Side-chain changes in a minibinder against a nucleotidyl transferase

Target, a nucleotidyl transferase family protein from Bacteroidota: MKYNKKTAFIFAAGLGTRLRPLTDTRPKALVEIAGKPLLQIAIEKIKDAGFQRIVVNAHHFAEQIFDFVEKTDFGVEVIISHEKEQLLDTGGGISFAEKLIGNEPFLAYNVDIISNVDLKTFYRQHNNENLATILVSDRPTSRYLLFDSSNRLVGWQNAVTGELKTPFANLDVDKYKKLAFNGIHVISPKIFSLMKDFKSPFSITDFYISVCSTESIIGYEQPDLQVTDVGKIDQLKNISNKFI

Starting binder, 93 residues: SEAEELKEDIVEILIIVKYLLFNVNPGSPKYQSLKELYAKLEAILDDLNDSSSSSSSSSSVEEARDRLRDALRDFFDDVIDAIAEELISLVSS

The predicted pose of the binder on its target:
Amino acid sequence: MKYNKKTAFIFAAGLGTRLRPLTDTRPKALVEIAGKPLLQIAIEKIKDAGFQRIVVNAHHFAEQIFDFVEKTDFGVEVIISHEKEQLLDTGGGISFAEKLIGNEPFLAYNVDIISNVDLKTFYRQHNNENLATILVSDRPTSRYLLFDSSNRLVGWQNAVTGELKTPFANLDVDKYKKLAFNGIHVISPKIFSLMKDFKSPFSITDFYISVCSTESIIGYEQPDLQVTDVGKIDQLKNISNKFI
Amino acid sequence: SEAEELKEDIVEILIIVKYLLFNVNPGSPKYQSLKELYAKLEAILDDLNDSSSSSSSSSSVEEARDRLRDALRDFFDDVIDAIAEELISLVSS
């Protein structure tokens, strides 16, 4: 049997915060943490889990991402999906990169996430008959995903406003488990045909909610998971700008 | 209403601060700064809840907004980047 390469997609196209000087002249993915760019940390973790091909999307300061990938030998194939015209958001970015990602289940990884996730075990848990397996945990957030007793996604709730998003009529939120999404997922390639009718930009989360009545999106909890979401610092700065 | 929008923003900030408290070393000076911000925001939210029951709302909303601005400015002057470094060091070693 021909060996198929495991592919990962890194969300690296996001705009950095305007409040940090380091993101004024560089993409957030190249901000250094403990002496390494976030993108390098993500690539090394994904490589160490046995992924052989990594697709990285780019938009803001894309030439810096090109230069970084070109000058660095990661020991793994790294390909850039250049979103020249506009930010496509997470769902649009995946859809745009279809030909680079290919026909096998793939890892999707938010560059902002630093964690002790066991990517090898997480990838193996995915059943390709399901649309996606998403890494979730019981931690504070303003936005929760809702799961049934079979760990299937049924909705989303804003914990601050109570706003509910779901394709199910009359969903009783109290019957479902509320978990935080950690920006790491395994996706079956059937997602590409399902995305054909979606106009970019769109988020992957909004897409999951829109199809979860007909597609299985499974929440996976790792027992000892520790997650740092660097994006929370950006969120705090953005909200605070309303008042400063 | 303007008061409800302000309460929602304060609650969203409180949730983010709680996340940061979960992930910062409790022995760190930055943990204490986060706890102080949290306490200030809770006090503002409590006062807004009391004022909305009294119906004298526009001047109390402006006072709360001023207090929120002052609390956030004090916090941001020299703290937020150090907290980011502590969060990242938690899982980088």

In the starting model, binder helices 1 and 3 lay against the target's helical C-terminal region, which offered hydrophobic Ile233, Leu236, Ile239 and Phe243 among several lysines. Helix 1 also reached the target's Arg139 to Arg143 stretch and Val160, while the end of helix 3 met target Ile33 and Ile114. All structures and binding effects described here came from computation, not experiment.

The first mutant, E12M, replaced a binder glutamate that formed a salt bridge with target Arg143 and touched Val160 and Ile239. It was predicted to weaken binding, and no reliable pose emerged. Methionine could not pair with the arginine, which probably mattered. The starting binder remained the working design.

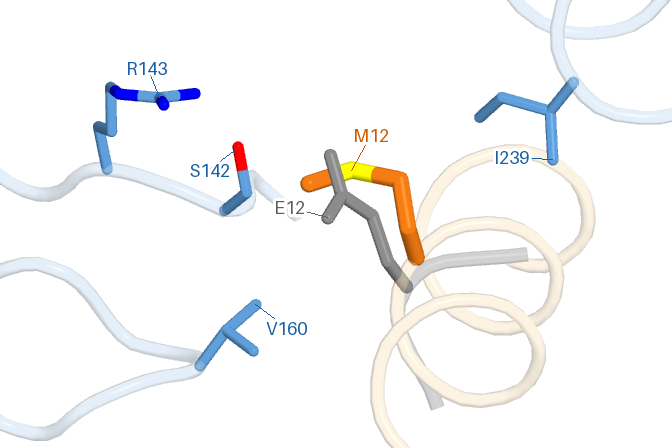
E12M near target Ser142, Arg143, Val160 and Ile239, with the old side chain gray, the new one orange and target residues blue. Dashes in these pictures mark polar contacts in a single prediction; only those that persist from model to model count as bonds in the text.

Next came V11T, E12L and L68F together. Besides Glu12, these altered binder Val11, against target Val160, and binder Leu68, against target Phe243. The mutant was predicted to diminish binding greatly and could not be placed with confidence. Losing the acid was again a plausible cause, though the changes could not be separated.

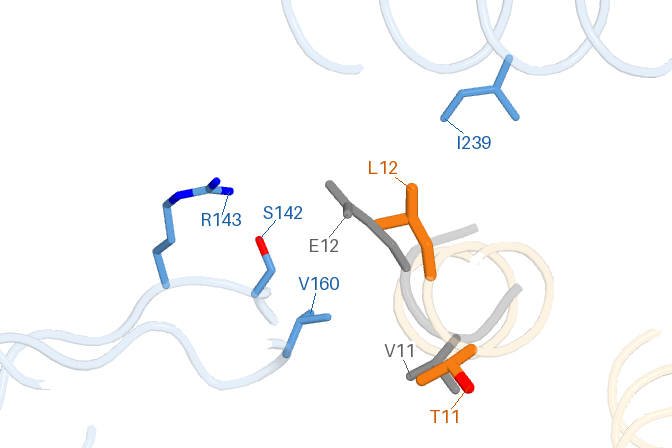
E12L and V11T near target Ser142, Arg143, Val160 and Ile239.

L87A shortened a helix 3 leucine that only grazed target Thr228 and Ile233. This was predicted to strengthen binding greatly, and the mutant became the working design. The backbone of Ala87 hydrogen-bonded to target Thr228, while binder Ile80, Ile88 and Val91 gained contacts with target Leu236, Thr228 and Ser115, respectively. The smaller side chain probably let the helix settle closer.

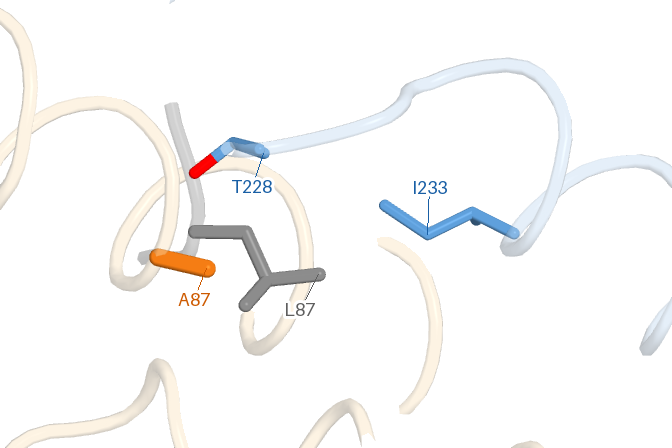
L87A beside target Thr228 and Ile233.

E12S changed the glutamate, which now hydrogen-bonded to target Gln235 as well as meeting Arg143 and Ile239. It was predicted to weaken binding sharply. Serine merely brushed Ile239, and binder Ala87 lost its hydrogen bond. A small polar group was apparently no substitute for a negative charge.

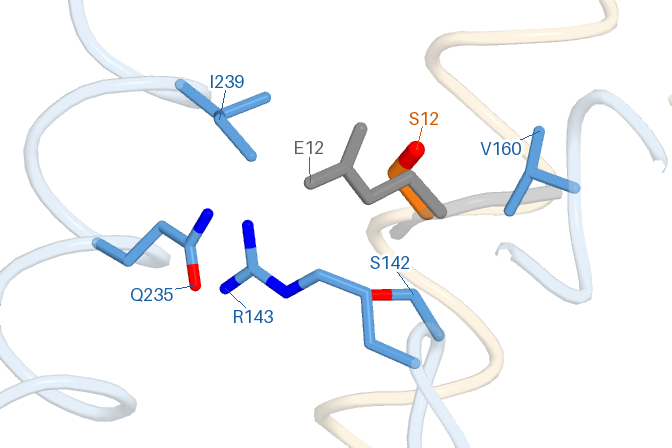
E12S among target Ser142, Arg143, Val160, Gln235 and Ile239.

L20D put an acid in place of a binder leucine resting on target Ile233. The change was predicted to diminish binding severely, leaving no dependable pose. Holding a charge, partly stripped of water, against a hydrophobic surface was likely costly.

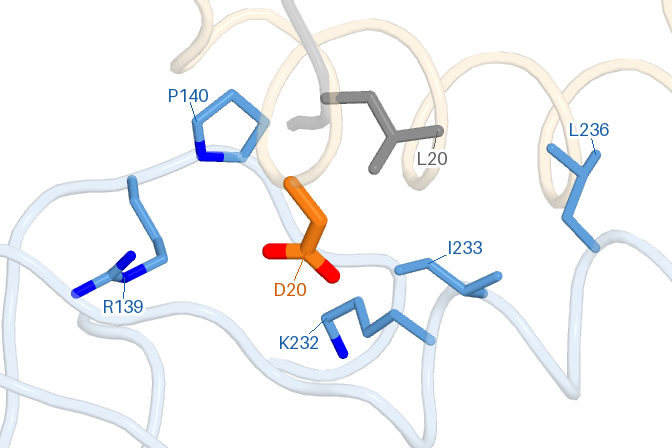
L20D overlaid on the earlier pose, near target Arg139, Pro140, Lys232, Ile233 and Leu236.

L20I exchanged the same leucine on target Ile233 for its isomer. It was predicted to boost binding and was carried forward. Ile20 itself made no lasting target contact, but binder Asp9, Ile16 and Phe22 picked up target Ile239, Lys232 and Arg139, respectively. Helix 3 lost some contacts, including the salt bridge from Asp81 to target Lys237. The benefit may have come indirectly, through how helix 1 sat.

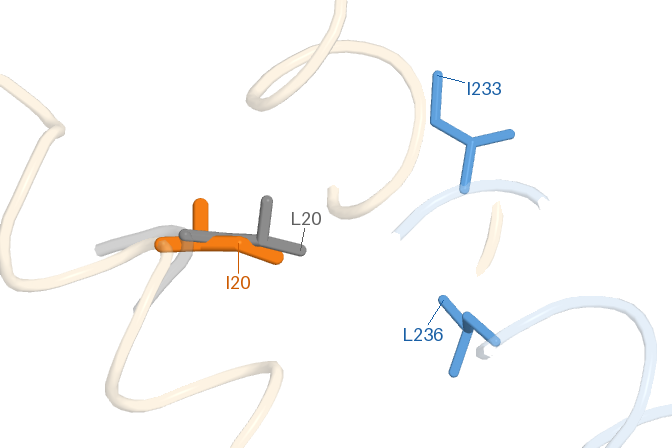
L20I near target Ile233 and Leu236.

I15T introduced a hydroxyl where binder Ile15 lay on target Thr141 and Ser142. Predicted binding stayed about the same, and the change was not kept. Threonine touched the same residues, suggesting that this polar loop did not require a hydrophobic partner.

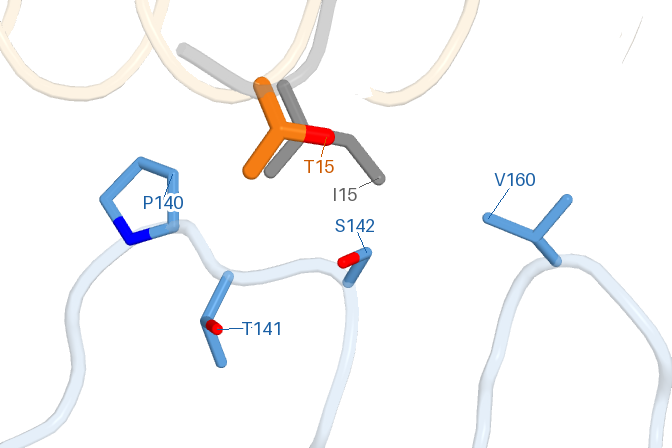
I15T beside target Pro140, Thr141, Ser142 and Val160.

In I16R, arginine replaced a binder isoleucine nestled against target Lys232, Gln235 and Leu236. This was predicted to weaken binding greatly, and the pose became uncertain. A long, positive side chain probably fitted poorly between a lysine and a leucine.

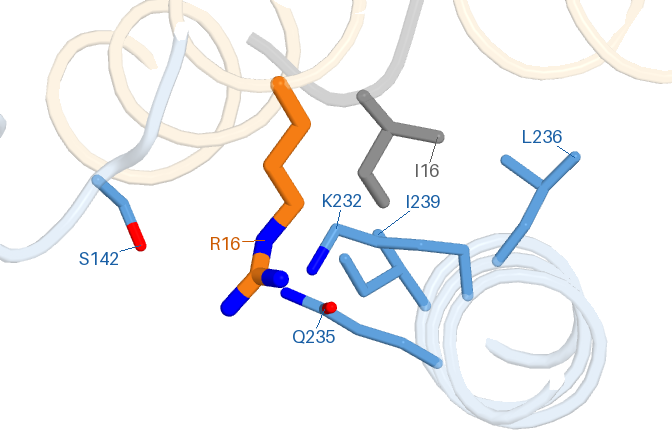
I16R overlaid on the earlier pose, near target Ser142, Lys232, Gln235, Leu236 and Ile239.

Another mutant combined E4L, L68F and F76L. Binder Glu4 had no stable target contact, Leu68 touched target Phe243, and Phe76 covered target Leu236, Lys237 and Ser240. The set was predicted to strengthen binding and became the working design. Leu4 remained out of contact, Phe68 met Phe243, and Leu76 retained Leu236 and Ser240. Binder Ile83 and Val91 gained target Val230 and Ala34, respectively. Aromatic packing at 68 or reduced bulk at 76 might have helped, but no single change could be credited.

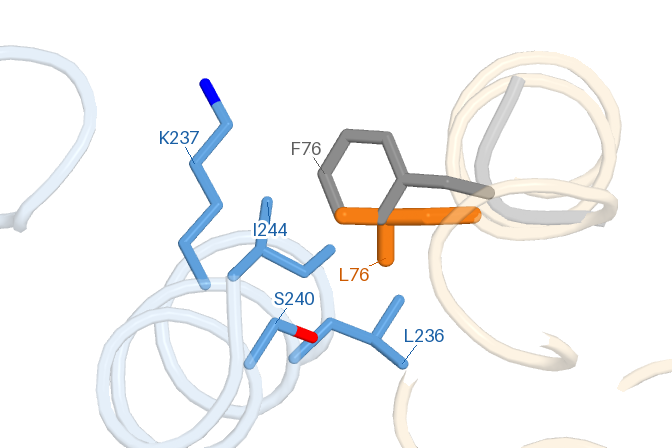
F76L beside target Leu236, Lys237, Ser240 and Ile244.

I15D, D50A and E86V altered binder Ile15 on target Thr141 and Ser142, Asp50 away from the interface, and Glu86 on target Thr228. They were predicted to leave binding roughly unchanged and were set aside. Val86 still touched Thr228. Asp15 hydrogen-bonded to Ser142, but binder Glu12 lost its own bond to that serine, so one interaction may simply have replaced another.

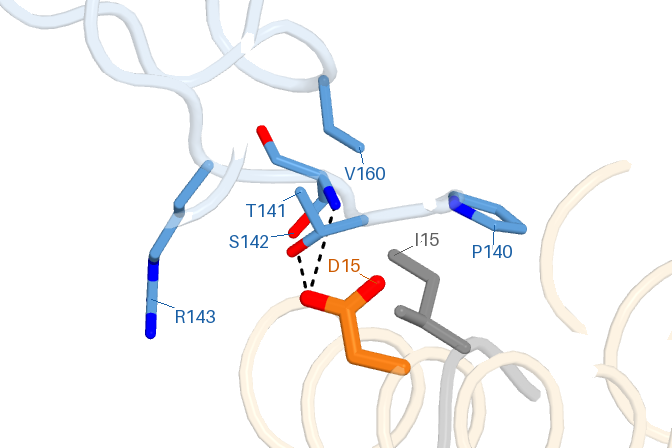
I15D near target Pro140 to Arg143 and Val160.

L6K, Y19F and I88T were tried together. Binder Leu6 touched target Phe243, Ile88 touched target Ala34, and Tyr19 lay on target Lys232 while hydrogen-bonding to the backbone of Val227 and Asp229. The combination was predicted to diminish binding greatly. The binder shifted: Lys6 lost contact, Phe19 moved to target Ser142 and Val160, and Thr88 only skimmed target Ile33 and Ala34. Removing the tyrosine hydroxyl may have released an anchor, although the two lost hydrophobic side chains were also suspects.

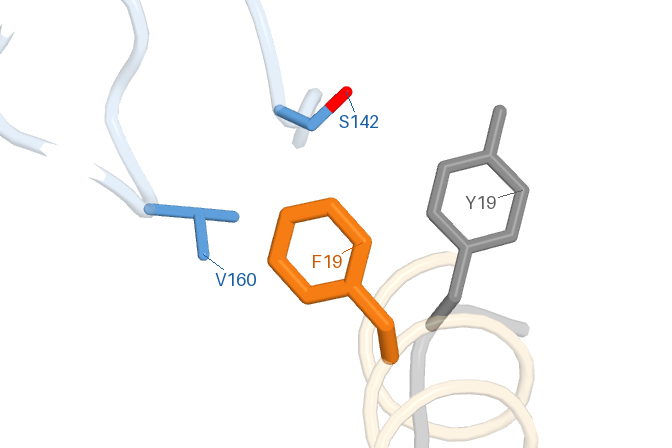
Y19F near target Ser142 and Val160, with the old binder overlaid on the new pose.

R69K, I88V and L90I were conservative changes to binder residues touching, in turn, target Phe243, Ala34, and the Ile114, Gln226 and Val227 patch. Predicted binding hardly moved, so the working design stood. The contacts at these positions survived, with Lys69 adding target Ile244 and Ile90 adding Ser115 and Thr228. A longer list of neighbors did not guarantee a gain.

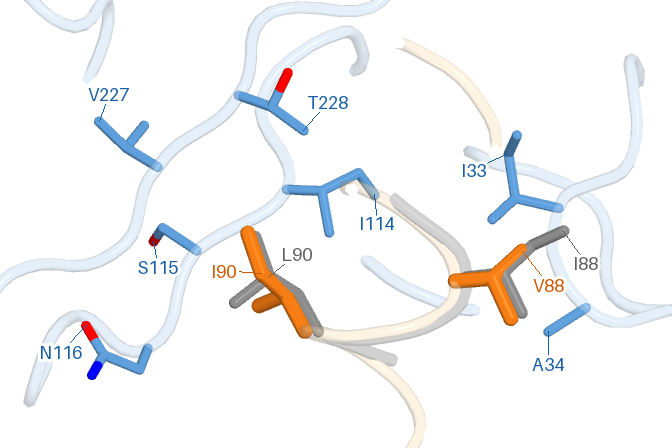
L90I and I88V near target Ile33, Ala34, Ile114, Ser115, Asn116, Val227 and Thr228.

I16D placed an acid where the binder's isoleucine met target Lys232, Gln235 and Leu236. It was predicted to weaken binding. Asp16 formed a salt bridge with Lys232 but left the other two, and binder Glu12 and Tyr19 lost hydrogen bonds. With both charges faring poorly here, hydrophobic packing seemed to be the position's main job.

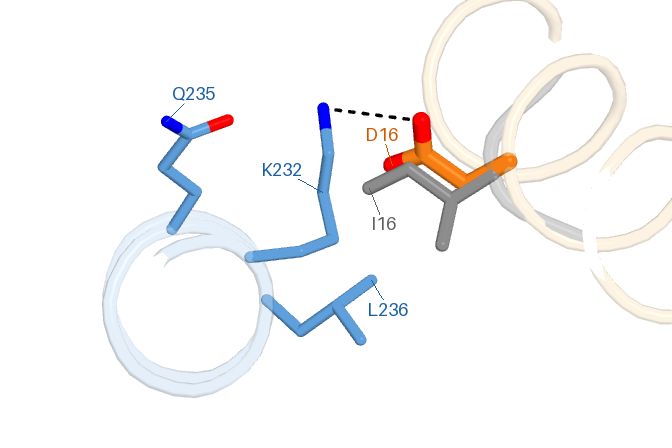
I16D beside target Lys232, Gln235 and Leu236.

V11Q, E86Q and L90S changed binder Val11 on target Val160, Glu86 on target Thr228, and Leu90 on target Ile114, Gln226 and Val227. The mutant was predicted to bind about as well and was not adopted. Gln11 kept its partner, while Gln86 scarcely reached Thr228. Ser90 retained Ile114 and hydrogen-bonded to Thr228, perhaps offsetting lost packing.

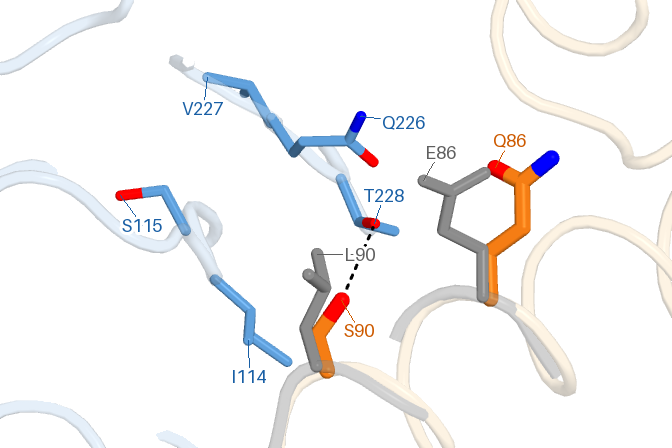
L90S and E86Q near target Ile114, Ser115, Gln226, Val227 and Thr228.

V11I enlarged the binder valine facing target Val160. It made little difference to predicted binding and was dropped. Isoleucine touched the same residue, so the extra carbon apparently found nothing useful to fill.

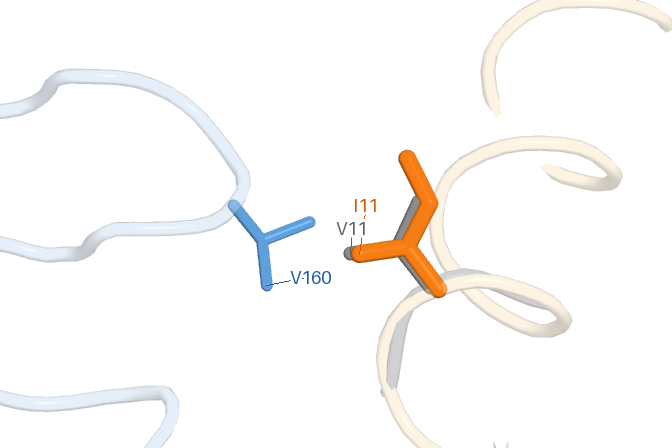
V11I beside target Val160.

R69K alone swapped the binder arginine lying on target Phe243 for lysine. Binding was predicted to hold steady, and arginine stayed. Lysine touched both Phe243 and Ile244, suggesting that either long side chain could serve.

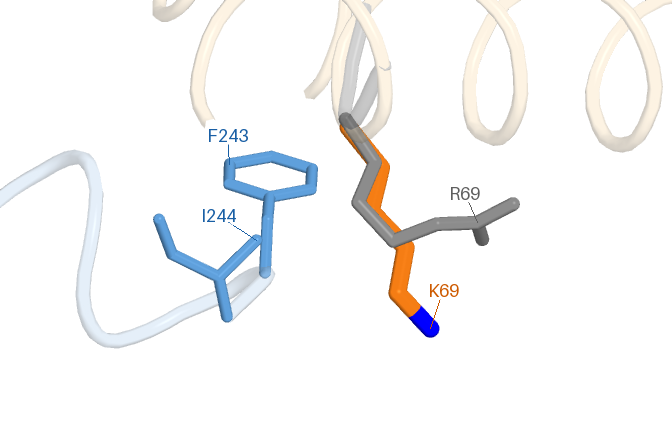
R69K beside target Phe243 and Ile244.

E12D, I13V and I15D all lay in helix 1. Binder Glu12 bonded to target Ser142, Arg143 and Gln235 and touched Val160 and Ile239, Ile13 touched target Leu236 and Ile239, and Ile15 touched target Thr141 and Ser142. Together the changes were predicted to have little effect on binding, and none was retained. Val13 kept its contacts and Asp12 kept only the salt bridge, while Asp15 bonded to both Ser142 and Arg143. Preserved negative charge probably explained the tolerance, possibly with help from Asp15.

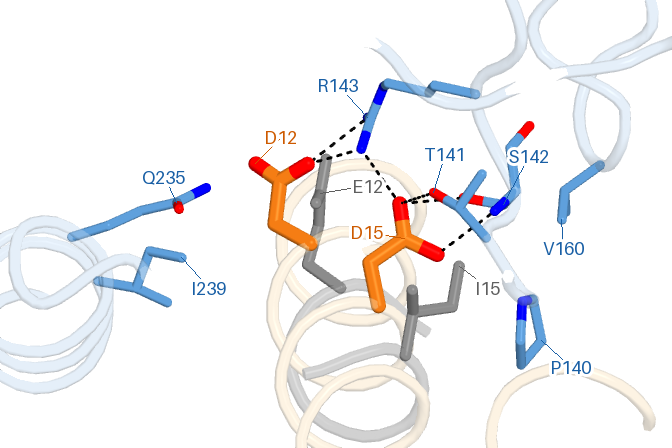
E12D and I15D near target Pro140 to Arg143, Val160, Gln235 and Ile239.

A87I enlarged the binder alanine, which by now rested on target Ile33. It was predicted to diminish binding greatly, with no trustworthy pose. Like the original leucine, isoleucine was probably too bulky to let helix 3 approach closely.

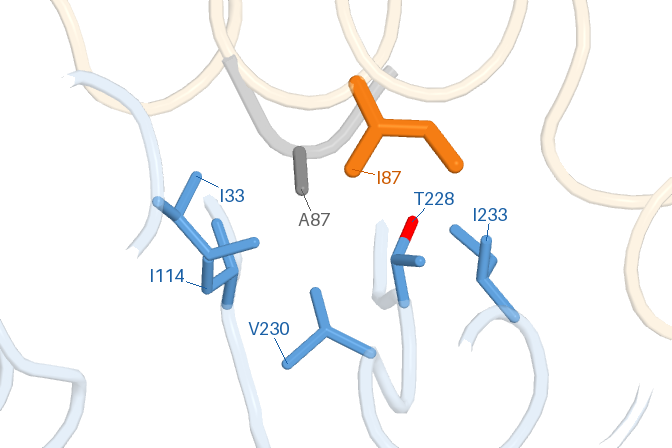
A87I among target Ile33, Ile114, Thr228, Val230 and Ile233.

The best design carried E4L, L20I, L68F, F76L and L87A. It had a confidently modelled interface and was predicted to bind far more strongly than the starting binder.

Final binder: SEALELKEDIVEILIIVKYILFNVNPGSPKYQSLKELYAKLEAILDDLNDSSSSSSSSSSVEEARDRFRDALRDFLDDVIDAIAEEAISLVSS

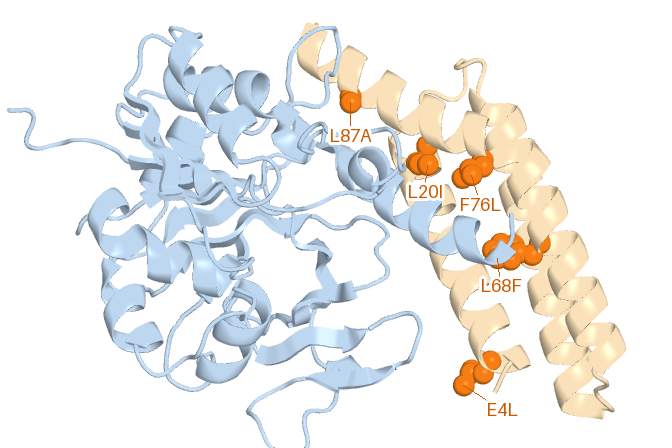
The final complex, with the target pale blue, the binder pale orange and the changed side chains as orange spheres.

On binder helix 1, the predictions favored an acid at 12 facing target Arg143, a hydrophobic residue at 16 against target Leu236, and isoleucine at 20. They also supported keeping Tyr19 for its hydrogen bonds to the target backbone, though it was never changed alone. On helix 3, they favored a small residue at 87, the source of the largest gain. The preferred model also covered target Phe243 with binder Leu6 and Phe68, and the target's Ile233 to Ser240 stretch with binder Leu72, Leu76, Ile80 and Ile83. Binder positions 11, 15, 69, 86 and 90 appeared tolerant. The predictions argued against removing the charge at 12, adding either charge at 16 or an acid at 20, and putting bulk at 87.